Researcher: The target is a DUF4314 domain-containing protein from Planctomycetota: MAKKKSAGGPAPGSRVRVRDGVQSPEFPAVSLAGWTGTIVETTGKPPALKIILEWDAETMARMPSEYVAQCEAQQLYYSMACLGEADLEMI

The starting minibinder is: NNNKFGVEVKKTRTAARIFVPTKDEDEEVLEKVKEIVEEVKEKYGVESEASWRKVGEDNVLSFSLVDEELMKKAEDIAEDIEEKLKSLQ

Predicted structure:
């Protein structure tokens, strides 16, 4: 019997890619489209789940230096993001 | 000497995450760490489920704050956890 996953949402450990058109909540001029990472936690209640994720090494390596500098200036943790389920696609 | 717990807060604009690293592998200690974290979460009304992850050689218990009011209290929450953890040293 194959393992059966729960329907209806991304699980911790799942790999994700940010969909086209998604801008950074921290700095809306910065696009997150195509960034990839791994889900750490899904919290909140449907339909407004909040997804906590960590960017992978590839994304960290290509992250715009301007975004990193802006995050550091405001003491924001740029290795992690909180996005909505609709912002992400499973990969 | 060194603080073996070292509670850390990491923030984005829309979430904070609190990390409680533990260098001790003793299951009794890990259970007490979780009990303290759950006590503080209940005090502040945190609904996020705390979870353990192995990071390097540390066991790290962590949870999120996604409510704006709770995010403003992130440092207070972390300090409360750290103060209670001192009883394990």

Modeller: All structures here are predicted, and every binding outcome is computed from their interfaces rather than measured.

Researcher: What does Lys10Tyr do in the binder's first strand?

Modeller: Predicted affinity falls sharply. Lys10 lies against target Tyr77, whereas the tyrosine mutant cannot be placed reliably on the target. A rigid ring may fit poorly where a flexible chain sat. The starting design remains the reference.

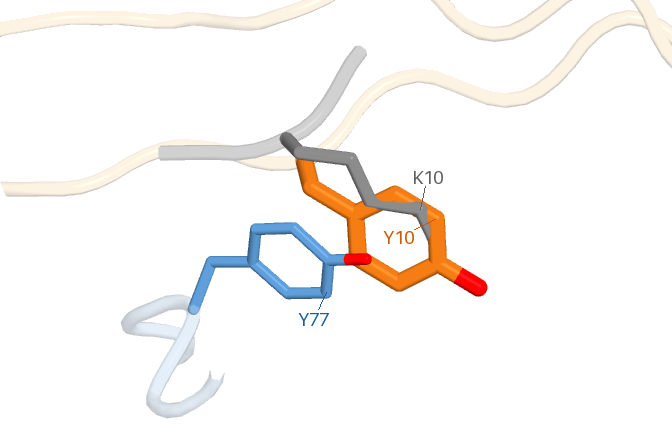
Binder Lys10Tyr beside target Tyr77, with the old side chain gray, the new orange and target residues blue. Each close-up shows one of several predicted models, with close polar atoms joined by dashes; the text goes by what most predictions agree on, which may be fewer bonds.

Researcher: And Lys10Gly/Arg13Ala, which also alters the following loop?

Modeller: This is a much poorer predicted binder. Glycine only grazes target Tyr77, while Ala13 keeps the backbone hydrogen bond to target Glu26. Lost lysine packing could be responsible, but the mutations' effects cannot be separated.

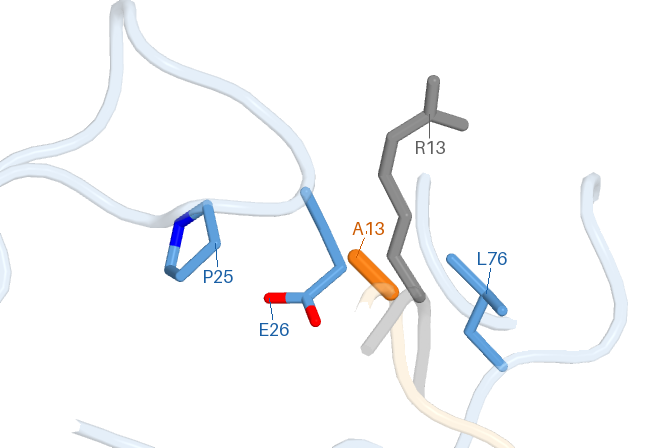
Arg13Ala with target Pro25, Glu26 and Leu76.

Researcher: What about Ser64Asp in the fourth strand?

Modeller: It is predicted to weaken binding. Serine hydrogen-bonds to target Glu41; aspartate puts a negative charge beside that acid, probably repelling it. Binder Arg17 also shifts its salt bridge from Glu41 to target Glu54.

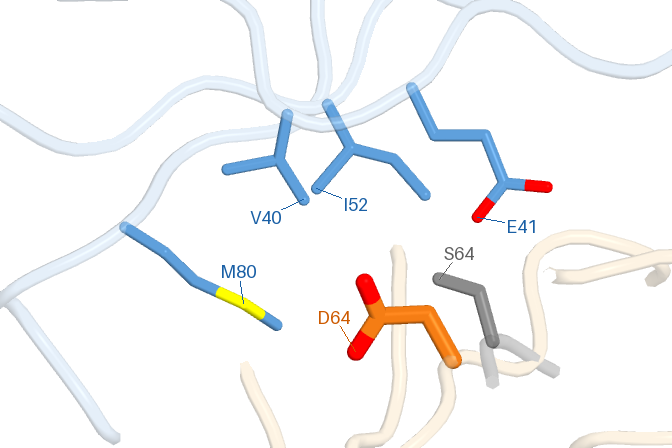
Ser64Asp with target Glu41 and Ile52.

Researcher: How does Lys10Ile fare?

Modeller: Predicted affinity falls, though less than with tyrosine. Isoleucine still meets target Tyr77, but binder Thr12 loses contact with target Met80. Hydrophobic contact alone seems insufficient to replace lysine.

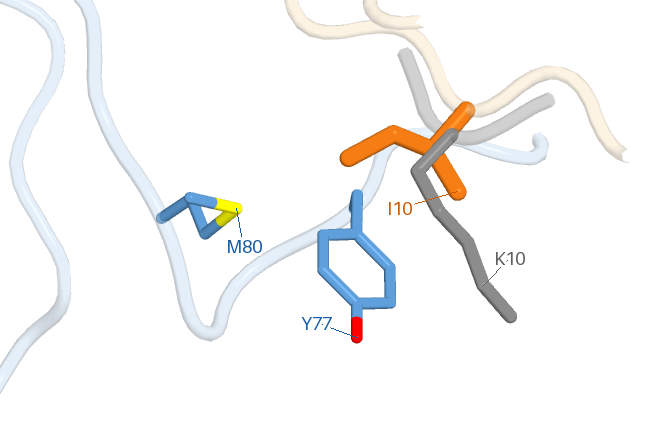
Lys10Ile with target Tyr77 and Met80.

Researcher: And Lys10Phe/Val66Ser, pairing strand and loop mutations?

Modeller: They are predicted to destabilize the complex greatly, leaving no dependable binding arrangement. In the reference, Val66 rests against target Thr43 and Lys50. Serine offers less nonpolar surface and phenylalanine puts another ring at position 10, so either could contribute.

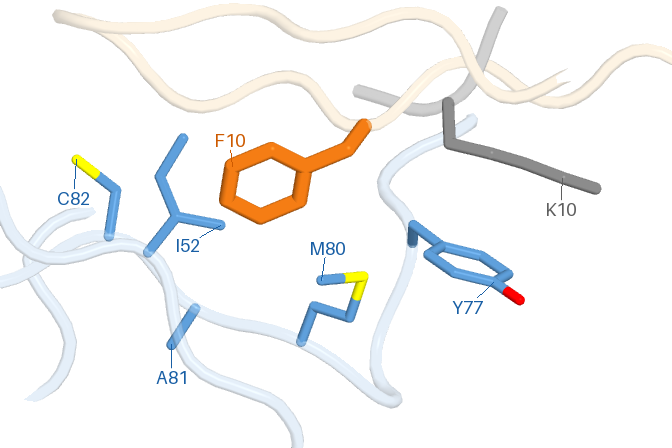
Lys10Phe with target Tyr77 and Met80.

Researcher: What happens with Ser64Tyr?

Modeller: Predicted affinity drops steeply, and the binder's placement becomes uncertain. Serine fits against target Glu41 and Ile52, where a bulky ring may lack room.

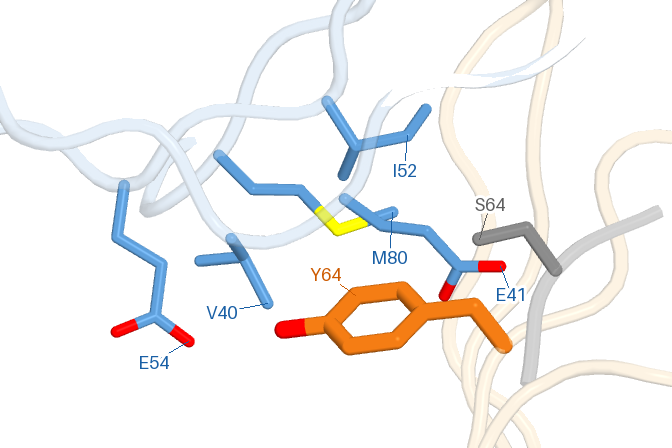
Ser64Tyr with target Val40, Glu41 and Ile52.

Researcher: What about Arg13Lys/Arg17Lys, in the loop and second strand?

Modeller: The pair is predicted to weaken binding greatly. Lys13 preserves the contacts with target Glu26. Lys17 still touches target Met80 but lacks the salt bridge to target Glu41. Arginine's reach and forked, charged tip may matter there, although this mutant doesn't isolate that.

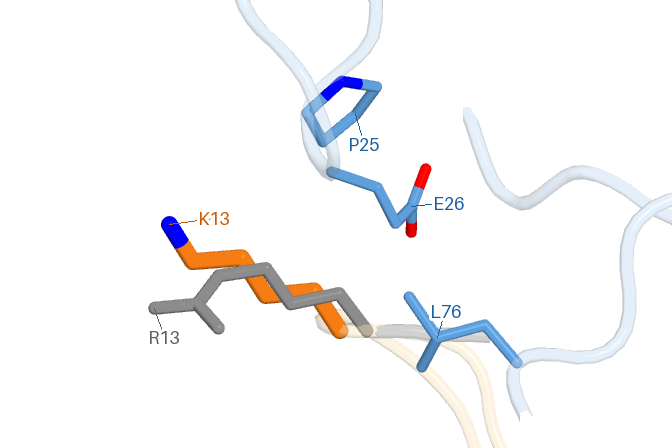
Arg13Lys with target Pro25, Glu26 and Leu76.

Researcher: And Glu35Asp/Val66Ile?

Modeller: Predicted affinity is essentially unchanged, so the reference stays. Binder position 35, in the first helix, makes no lasting target contact with either acid. Ile66 keeps valine's packing against target Thr43 and Lys50, though not its backbone hydrogen bond to Lys50. A similar branched hydrophobic residue appears tolerated.

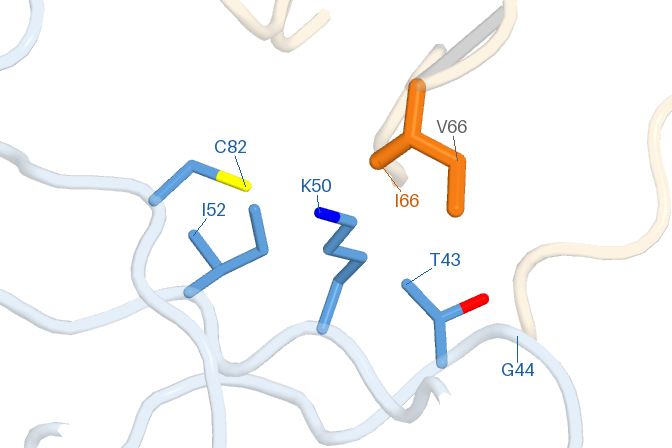
Val66Ile with target Thr43 and Lys50.

Researcher: How about the loop mutations Thr12Ile/Val66Ser?

Modeller: That mutant is a far poorer predicted binder, with no trustworthy placement. The original residues contact target Met80 from position 12, and Thr43 and Lys50 from position 66. Both mutants containing Val66Ser fare badly, which casts suspicion on serine, but neither tests it alone.

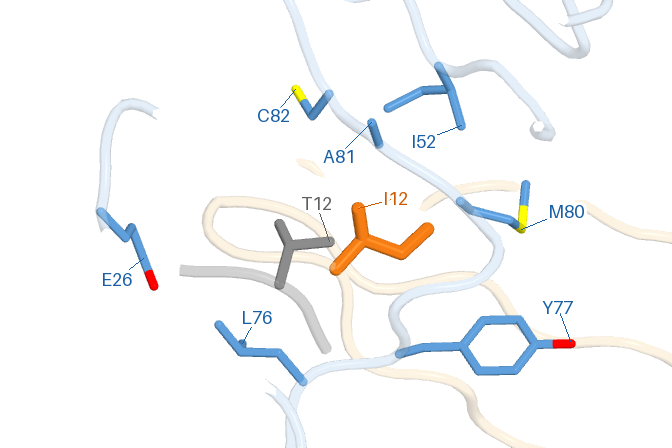
Thr12Ile with target Tyr77, Met80 and Cys82.

Researcher: What does Arg53Tyr do in the third strand?

Modeller: It is predicted to destabilize the complex. Arginine forms a salt bridge with target Glu54, while the uncharged tyrosine finds no consistent partner. Losing that charge pair is the likely cost.

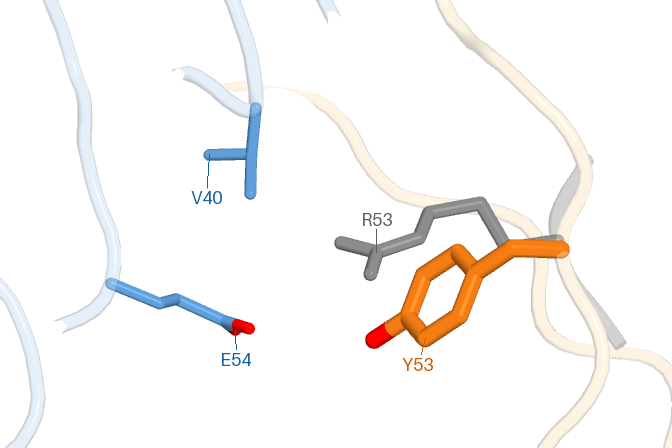
Arg53Tyr with target Val40 and Glu54.

Researcher: And Glu49Ala/Ser64Lys?

Modeller: Predicted affinity falls a long way, and no reliable complex emerges. Binder loop residue Glu49 only brushes target Glu41, whereas Ser64 hydrogen-bonds to it. Lysine would complement that acid's charge but may be too long; the alanine's share is unknown.

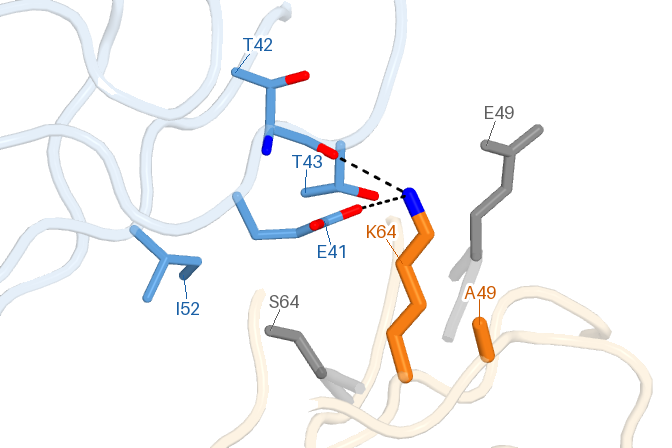
Glu49Ala/Ser64Lys with target Glu41, Thr43 and Ile52.

Researcher: What comes of Arg13Tyr/Glu49Lys?

Modeller: It is a poorer predicted binder. Tyr13 retains the contacts with target Glu26 and adds target Leu76, while Lys49 stays at the fringe of target Glu41. These contacts don't explain the decline.

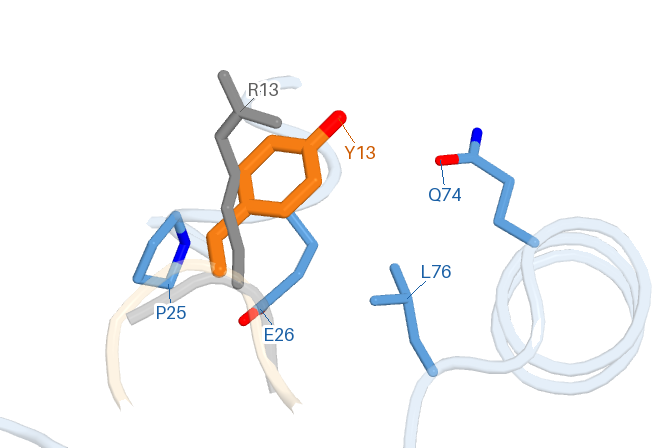
Arg13Tyr with target Glu26 and Leu76.

Researcher: What about Thr14Leu/Ala15Asp, in the loop between the first two strands?

Modeller: Predicted affinity rises, and this mutant becomes the reference. Leu14 nestles against target Pro25 and Cys82, which threonine hardly reached. Asp15 keeps alanine's contact with Cys82 and adds target Ile52.

Elsewhere, binder Arg13 gains a hydrogen bond to the Pro25 backbone, and binder Phe19 and Arg53 meet target Tyr77 and Val40, respectively. Binder Thr12 loses target Met80, and Ser64 loses its side-chain hydrogen bond to target Glu41. Fuller nonpolar packing may outweigh those losses, but neither mutation can take the credit alone.

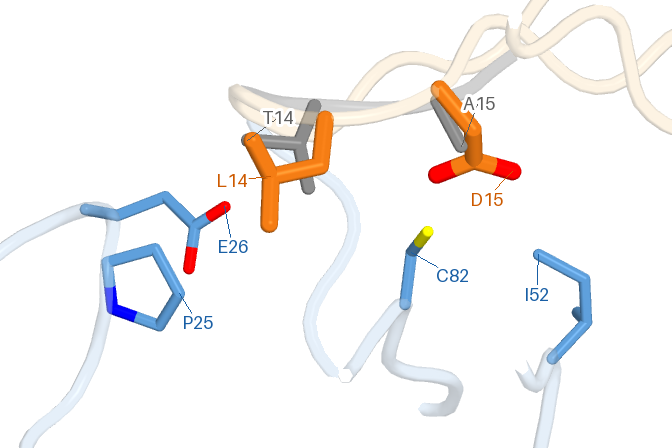
Thr14Leu/Ala15Asp with target Pro25, Ile52 and Cys82.

Researcher: On that reference, what does Phe19Leu/Ser51Met do in the second and third strands?

Modeller: It is predicted to weaken binding severely, leaving the binding geometry unresolved. Phe19 lies against target Tyr77 and Met80, while Ser51 merely skims target Val40. Removing the ring may cost packing, or methionine may crowd its surroundings.

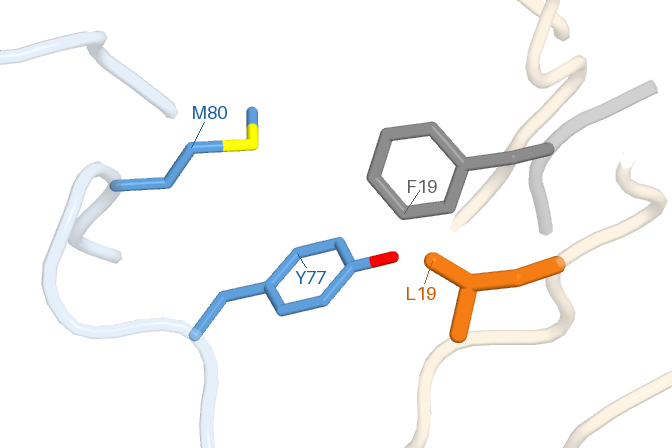
Phe19Leu with target Tyr77 and Met80.

Researcher: And Val7Leu, in the loop before the first strand?

Modeller: Predicted affinity falls sharply. Neither residue holds a steady target contact, yet the binder shifts. Its Lys10 and Lys11 gain contacts with target Gln75, while Arg13 loses hydrogen bonds to target Pro25 and Glu26, and Leu14 leaves Pro25. The effect seems indirect, perhaps through the binder's own packing.

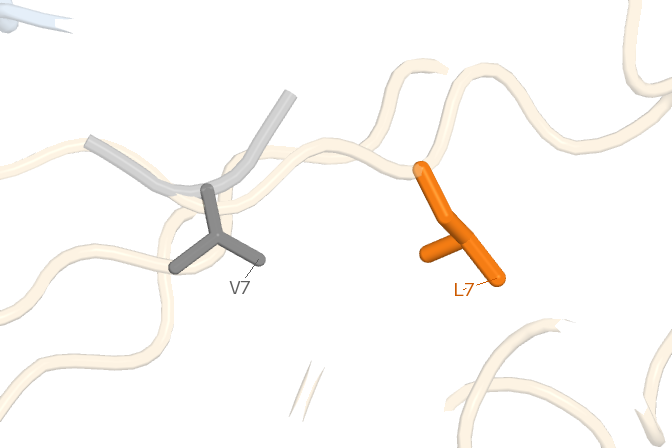
Val7Leu, with the old binder laid onto the new pose.

Researcher: How does Val66Tyr fare?

Modeller: It is predicted to destabilize the complex markedly, and the binder has no convincing position. The spot valine occupies against target Thr43 and Lys50 may be too tight for an aromatic ring.

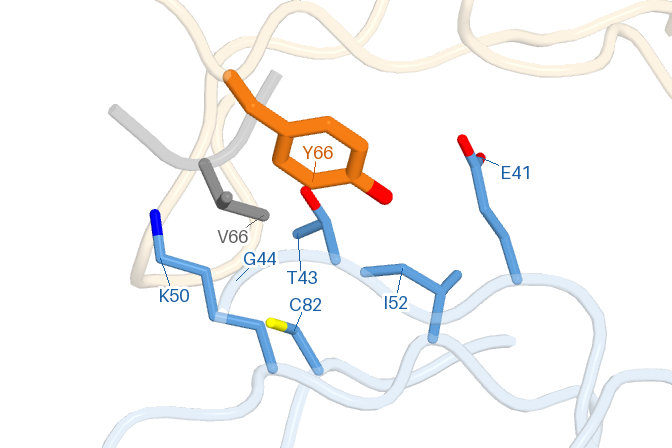
Val66Tyr with target Thr43, Lys50 and Ile52.

Researcher: And Lys11Arg in the first strand?

Modeller: It is a better predicted binder and becomes the reference. Both residues make the same backbone-to-backbone hydrogen bond with target Tyr77, so the contacts leave the gain unexplained.

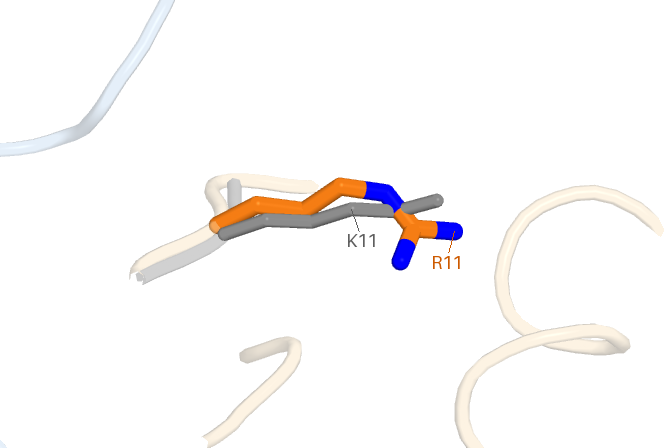
Lys11Arg on the binder.

Researcher: Which design is best overall?

Modeller: Thr14Leu/Ala15Asp with Lys11Arg, a far better predicted binder than the start, with a confidently modelled interface: NNNKFGVEVKRTRLDARIFVPTKDEDEEVLEKVKEIVEEVKEKYGVESEASWRKVGEDNVLSFSLVDEELMKKAEDIAEDIEEKLKSLQ

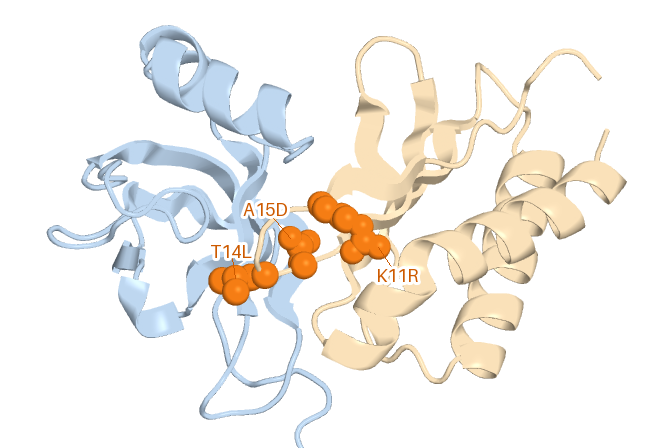
The final complex, with the target pale blue, the binder pale orange and the Lys11Arg/Thr14Leu/Ala15Asp side chains as orange spheres.

Researcher: What does this target want from a binder?

Modeller: The predictions favor surrounding target Tyr77 with a flexible lysine at binder position 10, backbone pairing from an arginine at 11, and probably an aromatic ring at 19. In the binder's loop, they favor Arg13 hydrogen-bonding to target Pro25 and Glu26, with Leu14 and Asp15 together covering target Pro25, Ile52 and Cys82.

The target acids Glu41 and Glu54 appear best served by arginines at binder positions 17 and 53, with binder Ser48 also hydrogen-bonding to Glu41. Binder position 64 seems to need a small, neutral side chain, and 66 a branched hydrophobic one such as valine or isoleucine.

The predictions argue against rings at binder positions 10, 64 and 66, an acid at 64, and giving up the salt bridges. Val7 is also best retained, since even a modest enlargement there shifts the modelled complex.